Designing a minibinder for a bacterial YCII-related domain-containing protein

The target is a bacterial YCII-related domain-containing protein: MFIVLLKFSDNKAKASEYMDSHNAWIKKGFDDDVFLLVGSIEPGAGGSVIAHNSTLEEIQSRVNDDPFVSEDVVKAEIIEISPKKADERLSFLLA

The starting minibinder: SGYYFFGFPGGMELIKLALAKAKRERLEFKDKAEARAWLKPLAEKFLRENGQERVIESEYFEDLVDIYANYFRRKYQEILAQ

This is the structural model for those sequences.
Amino acid sequence: MFIVLLKFSDNKAKASEYMDSHNAWIKKGFDDDVFLLVGSIEPGAGGSVIAHNSTLEEIQSRVNDDPFVSEDVVKAEIIEISPKKADERLSFLLA
Amino acid sequence: SGYYFFGFPGGMELIKLALAKAKRERLEFKDKAEARAWLKPLAEKFLRENGQERVIESEYFEDLVDIYANYFRRKYQEILAQ
């Protein structure tokens, strides 16, 4: 599983131009059953994604397709997690 | 829908509310600065009402206002062009 952090970068002023396509990118991640959760990094530092059903190479390629990433609106950090123990509601992550 | 939450939760809901208000009041904005000045207090009110005052106090707030004001103005101009 992966945690993806999307933090403002040098071209953050361009965010407004790519907001609709970035939202479409988020929808596609959920539609593909890759994204589990999207949230804000408090207090306004950026966005975050929790993802599964992907290899590191596949999630890196997907993240690079985000218009915010490709236009340097944000920098992406991908943290790969190998789940070892989970709450029963998240036991599917252990498979 | 307001599915995305980059910056702060409900930012797209703020945009929906702002567009509805501007349309109802038949507002016109001369430039980006005028639209930004109109939106900023609405964003502050929205954040306070949703318990997100920390965002207003953060180093990111002015950038978030710029981003949402530019997005708001573009969407509003599209509405007026219809």

Every structure and every shift in binding described here comes from a computer prediction, not from an experiment.

1. What does Y60->N do in the binder's fourth helix? Predicted binding is about the same, and the starting sequence remains the working design. The tyrosine rests against target G44 and A45. Asparagine keeps the G44 contact and hydrogen bonds to target K12 and the backbone of target P43, so polar contacts may make up for the lost ring.

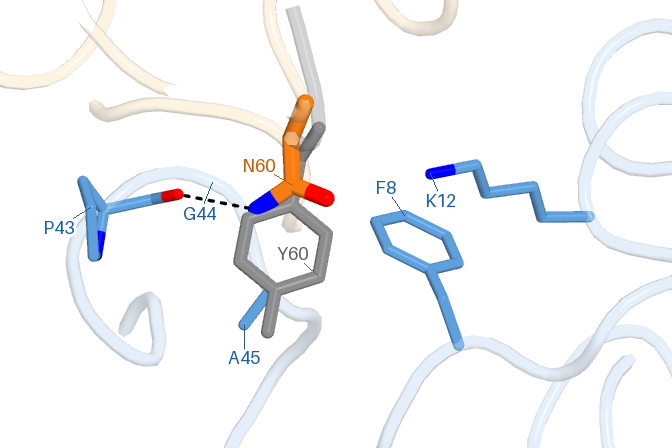
Y60->N beside target F8, K12, P43, G44 and A45, with the old side chain gray, the new one orange and target residues blue. Throughout, dashed lines are the polar contacts of just the one model drawn; the text goes by what most predictions agree on, which may be fewer bonds.

2. How does the binder fare with P9->Y, R54->W and Y71->F together? This mutant is predicted to bind far more weakly and is dropped. Binder P9, in a loop, meets target S40, while R54 in the third helix meets target P43. In the fourth helix, Y71 hydrogen bonds to target D20, which a phenylalanine side chain cannot do. The mutant cannot be placed reliably, so added bulk and the missing hydroxyl are both only suspects.

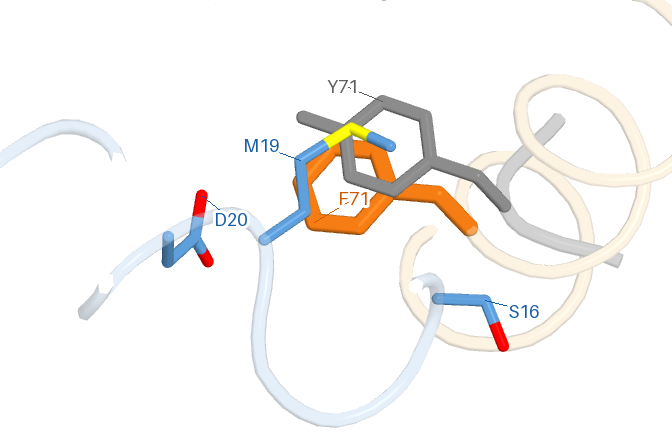
Y71->F with target S16, M19 and D20.

3. What about F5->Q and G7->S in the binder's opening loop, with L64->S in the fourth helix? The model has this mutant binding more weakly. Binder F5 and G7 only graze the target around S40, whereas L64 sits against target F8. Serine is a poor partner for that aromatic ring, but with no dependable structure the loss cannot be pinned on one change.

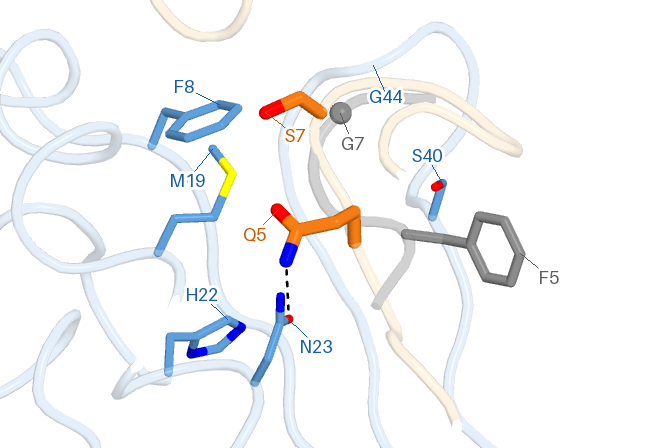
F5->Q and G7->S with target F8, M19, H22, N23, S40 and G44.

4. What happens when D63->N, R74->G and K75->Q remove charges from the fourth helix? The design is predicted to bind more weakly. Binder N63 still touches target K12 but loses the salt bridge, and Q75 gives up the one to target D20. R74 has little contact to lose, though glycine can loosen a helix. The lost charge pairs are a plausible cause.

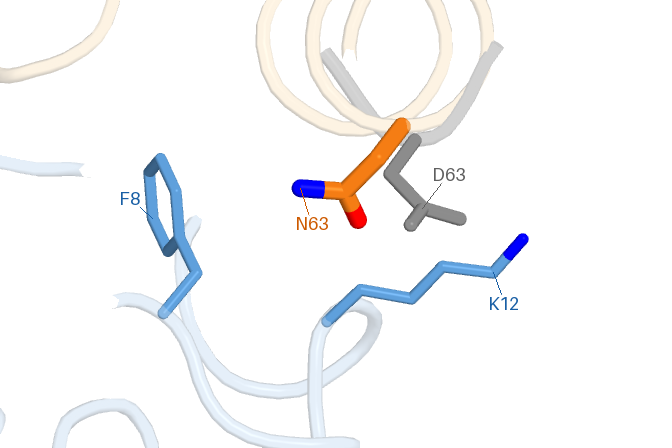
D63->N with target F8 and K12.

5. Does F8->V in the binder's opening loop make a difference? Predicted binding is essentially unchanged, so the phenylalanine stays. It only brushes target S40, and valine is similarly loose near target N23 and I26. Although binder P9 slips off target S40, position 8 itself appears to contribute little.

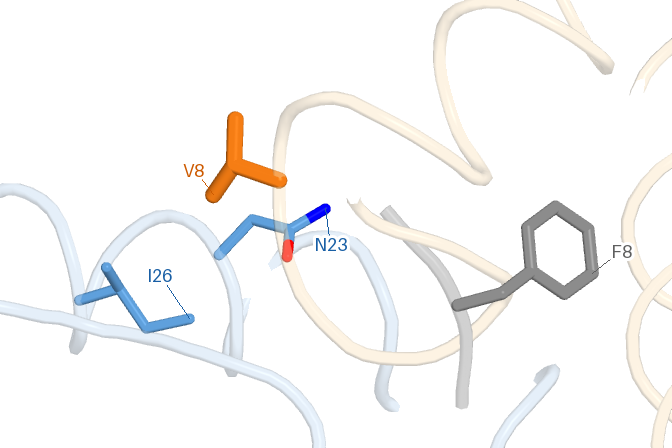
Binder F8->V near target N23 and I26, with the old binder laid onto the new pose.

6. What comes of R74->M alone? The mutant is predicted to bind more tightly and becomes the working design. Arginine hovers near target S16 and D20, whereas methionine settles against S16, perhaps because an uncharged, flexible chain fits that helix surface better. Elsewhere, binder I67 leaves target S16 and binder Y4 reaches target F30.

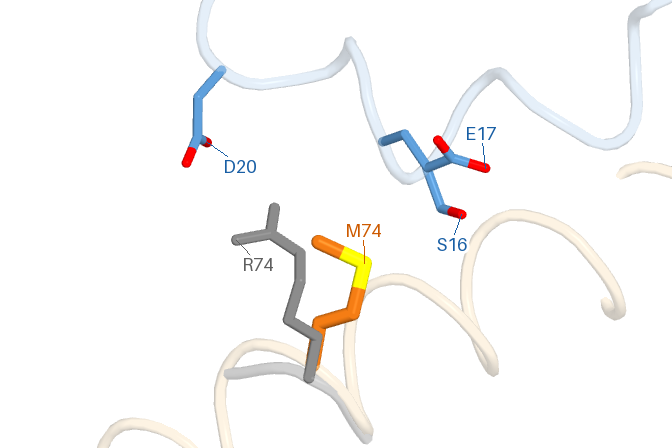
R74->M with target S16, E17 and D20.

7. How does Y71->H play out? It is predicted to make the design bind more weakly. The binder's tyrosine lies across target S16, M19 and D20 and hydrogen bonds to D20. Histidine keeps S16 and M19 but bonds to the S16 backbone instead. The shorter side chain seems unable to reach the aspartate, and new contacts from binder F5 and I67 do not make up the difference.

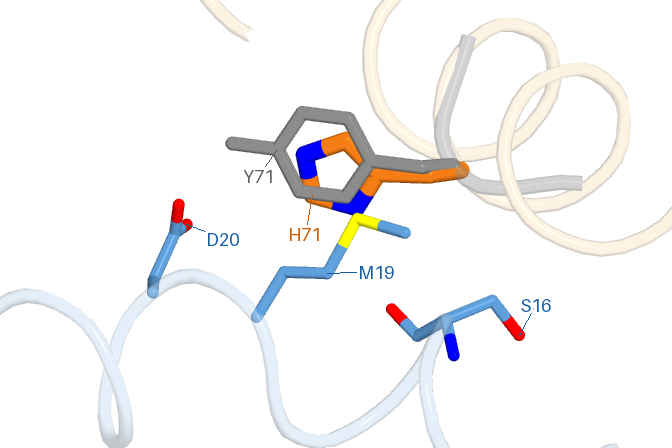
Y71->H with target S16, M19 and D20.

8. What if the fourth helix takes Y60->L, L64->Y and Y71->N? This combination is predicted to bind far more weakly. In the working design, Y60 covers target G44 and A45, L64 meets target F8, and Y71 spans target S16, M19 and D20. The mutant's placement is uncertain, so lost aromatic surface and crowding at target F8 remain guesses.

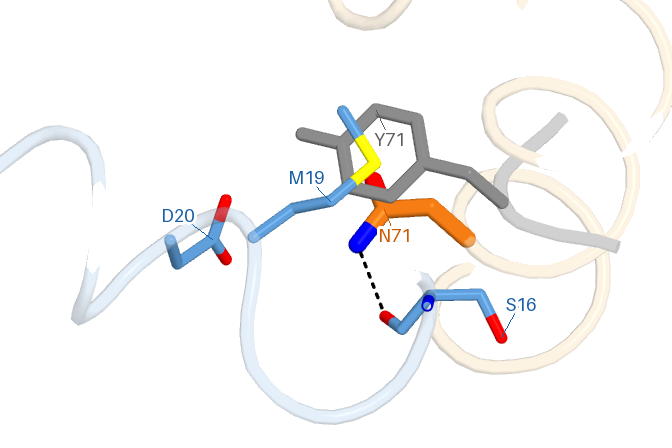
Y71->N with target S16, M19 and D20.

9. Where do F5->L, R54->V and D63->S lead? The result is a binder expected to bind more weakly. Its L5 loses the faint touch of F5 on target S40, while V54 is as marginal as arginine near target E42 and P43. Binder S63 hydrogen bonds to target K12 in place of the salt bridge, and Y4 leaves target I26 and F30. As in mutant 4, the missing charge may matter, but it is not tested alone.

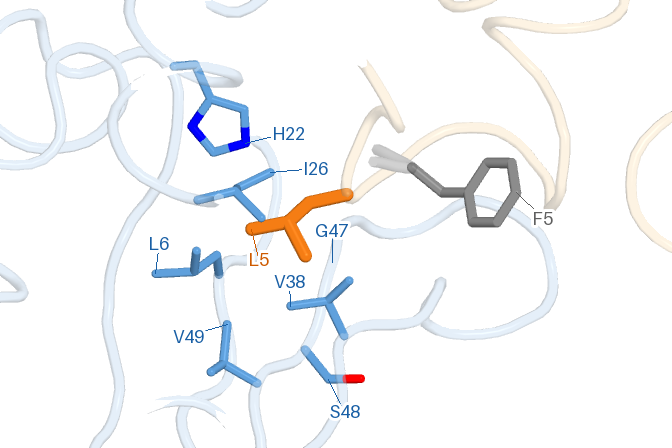
F5->L with target L6, H22, I26, V38 and G47 to V49.

10. What is the effect of F8->T, Y71->H and M74->T in the binder? By prediction, the mutant binds far more weakly, and it has no trustworthy bound structure. H71 was already unfavorable alone, and binder F8 only skims target S40. Threonine at 74 is shorter than the methionine that reaches target S16 and less suited to a helix, which may deepen the loss.

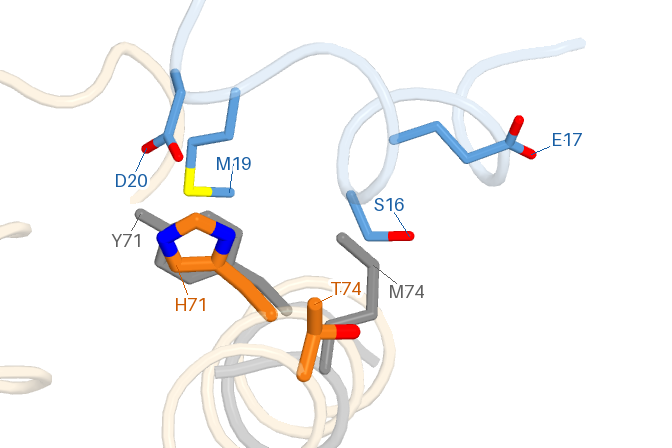
Y71->H and M74->T with target S16, E17, M19 and D20.

11. And L64->S, Y71->L and M74->T? This mutant is also predicted to bind far more weakly. The changes replace the binder's leucine against target F8, the hydroxyl-bearing ring at target D20 and the methionine on target S16. Shrinking so much of one helix face probably costs both shape fit and hydrogen bonding, though the model settles on no clear arrangement.

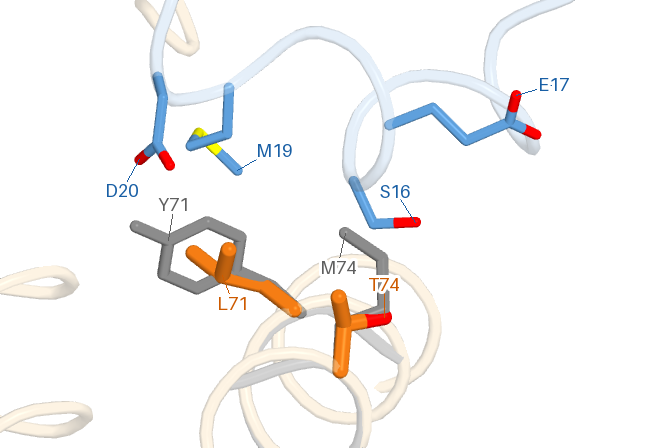
Y71->L and M74->T near target S16, E17, M19 and D20, with the mutant laid onto the earlier design's pose.

12. What follows from Y4->G, K32->E and V55->T? The mutant is predicted to bind more tightly, and all three changes enter the working design. Glycine gives up the tyrosine's contacts with target I26, K27 and F30, but neighboring binder F5 now lies against target I26, V38 and G39. A more flexible loop may allow that rearrangement. In the third helix, T55 sits more loosely by target P43 than valine does, and position 32 in the second helix has no lasting contact either way. No single change can take the credit.

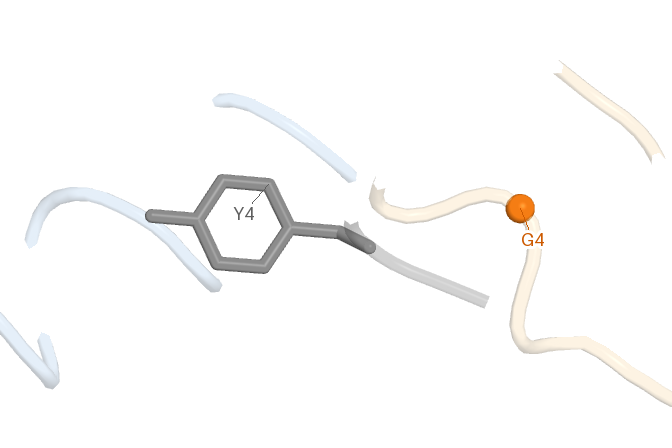
Y4->G, with the old binder laid onto the new pose and no target residue close enough to draw.

13. What does F6->I do in the opening loop? The design is predicted to bind more weakly, so the change is not kept. The binder's phenylalanine fills a largely nonpolar pocket of target F8, G46, G47, F68 and V74. Isoleucine gains target L6 but loses G47 and V74, suggesting a less complete fit in this setting. Binder Y60 also leaves target F8.

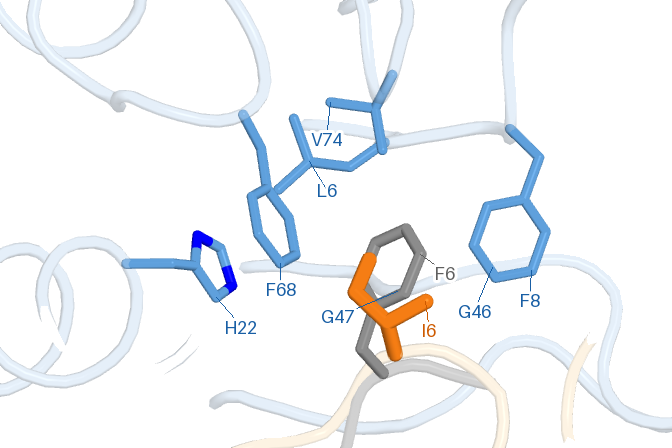
F6->I with target L6, F8, H22, G46, G47, F68 and V74.

14. What if F6->I comes with F5->S and Q52->K? Together they are predicted to make the design bind more tightly, and this mutant becomes the working design. Binder S5 sheds the ring's contacts, including target H22, I26 and V38, but keeps the backbone hydrogen bond to target S40. I6 sits against target F8, G46 and F68. In another binder loop, K52 forms a salt bridge with target E42, which glutamine scarcely reaches, and T55 takes over from S58 in bonding to the backbone of target P43. Since I6 alone was unfavorable, the gain presumably depends on the new charge pair, the smaller residue 5, or both.

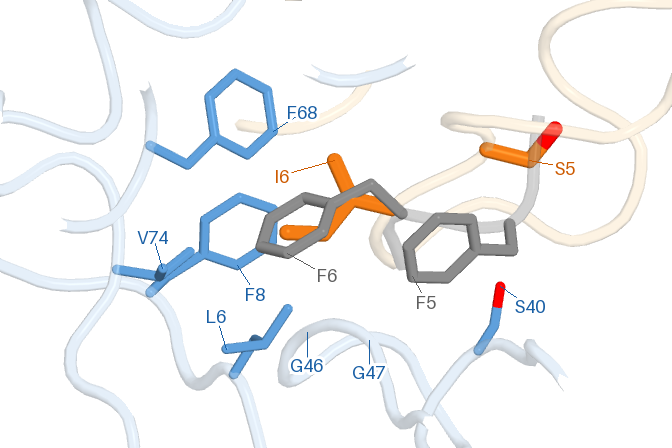
F6->I and F5->S with target L6, F8, S40, G46, G47, F68 and V74.

15. How does the binder respond to P9->N? It binds more weakly in the model, and proline stays. Proline rests on target S40, while asparagine finds no stable partner. The rigid ring may also hold the opening loop in shape. Added contacts from binder M12 to target M19 and from binder T55 to target P43 do not compensate.

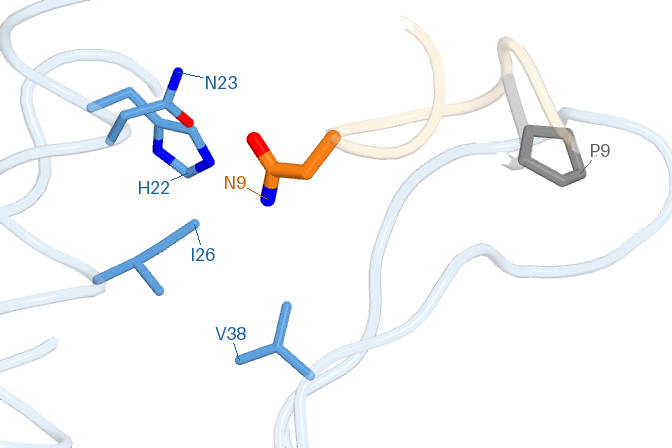
P9->N with target H22, N23, I26 and V38, the old binder laid onto the new pose.

16. What does G4->Y, restoring the original residue, do here? Predicted binding stays about level, so glycine is retained. Its backbone hydrogen bonds to target N23, whereas tyrosine bonds to target H22 and lies against I26, V38 and G39. Meanwhile binder Y3 loses its hold on target I26, K27 and F30, so the gains and losses may cancel.

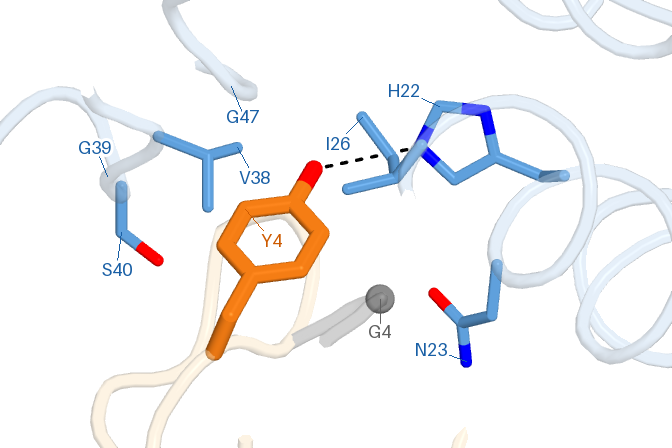
G4->Y with target H22, N23, I26, V38, G39, S40 and G47, the old binder laid onto the new pose.

The best design overall is mutant 14, which carries Y4->G, F5->S, F6->I, K32->E, Q52->K, V55->T and R74->M. It is predicted to bind far more tightly than the start, and its interface is modelled with confidence.

Its sequence: SGYGSIGFPGGMELIKLALAKAKRERLEFKDEAEARAWLKPLAEKFLRENGKERTIESEYFEDLVDIYANYFRMKYQEILAQ

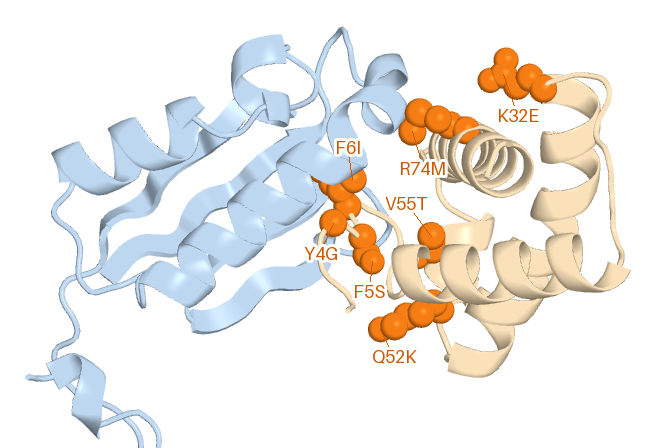
The final complex, with the target pale blue, the binder pale orange and side chains that differ from the start as orange spheres.

For this target, the predictions favor a binder that combines a close-fitting loop with a broad helix face. In the loop, that means an aromatic residue such as Y3 over target I26, K27 and F30, a nonpolar side chain at 6 against target F8 and F68, and proline at 9. Small residues at 4, 5 and 7 suffice, bonding through their backbones to target N23, S40 and G46.

On the fourth helix, they favor nonpolar surface at 64, 67 and 68 against target F8, A15 and M19, tyrosine at 71 reaching target D20, and methionine at 74 on target S16. Complementary charges complete the interface: binder D63 with target K12, binder K75 with target D20, and the binder loop's K52 with target E42. Binder positions 8 and 60 tolerate valine and asparagine respectively.

The predictions disfavor replacing binder Y71 or P9, and every combination that removes L64 or D63 also fares worse. Isoleucine at 6 needs judging in context, since it weakens predicted binding alone yet belongs to the best design.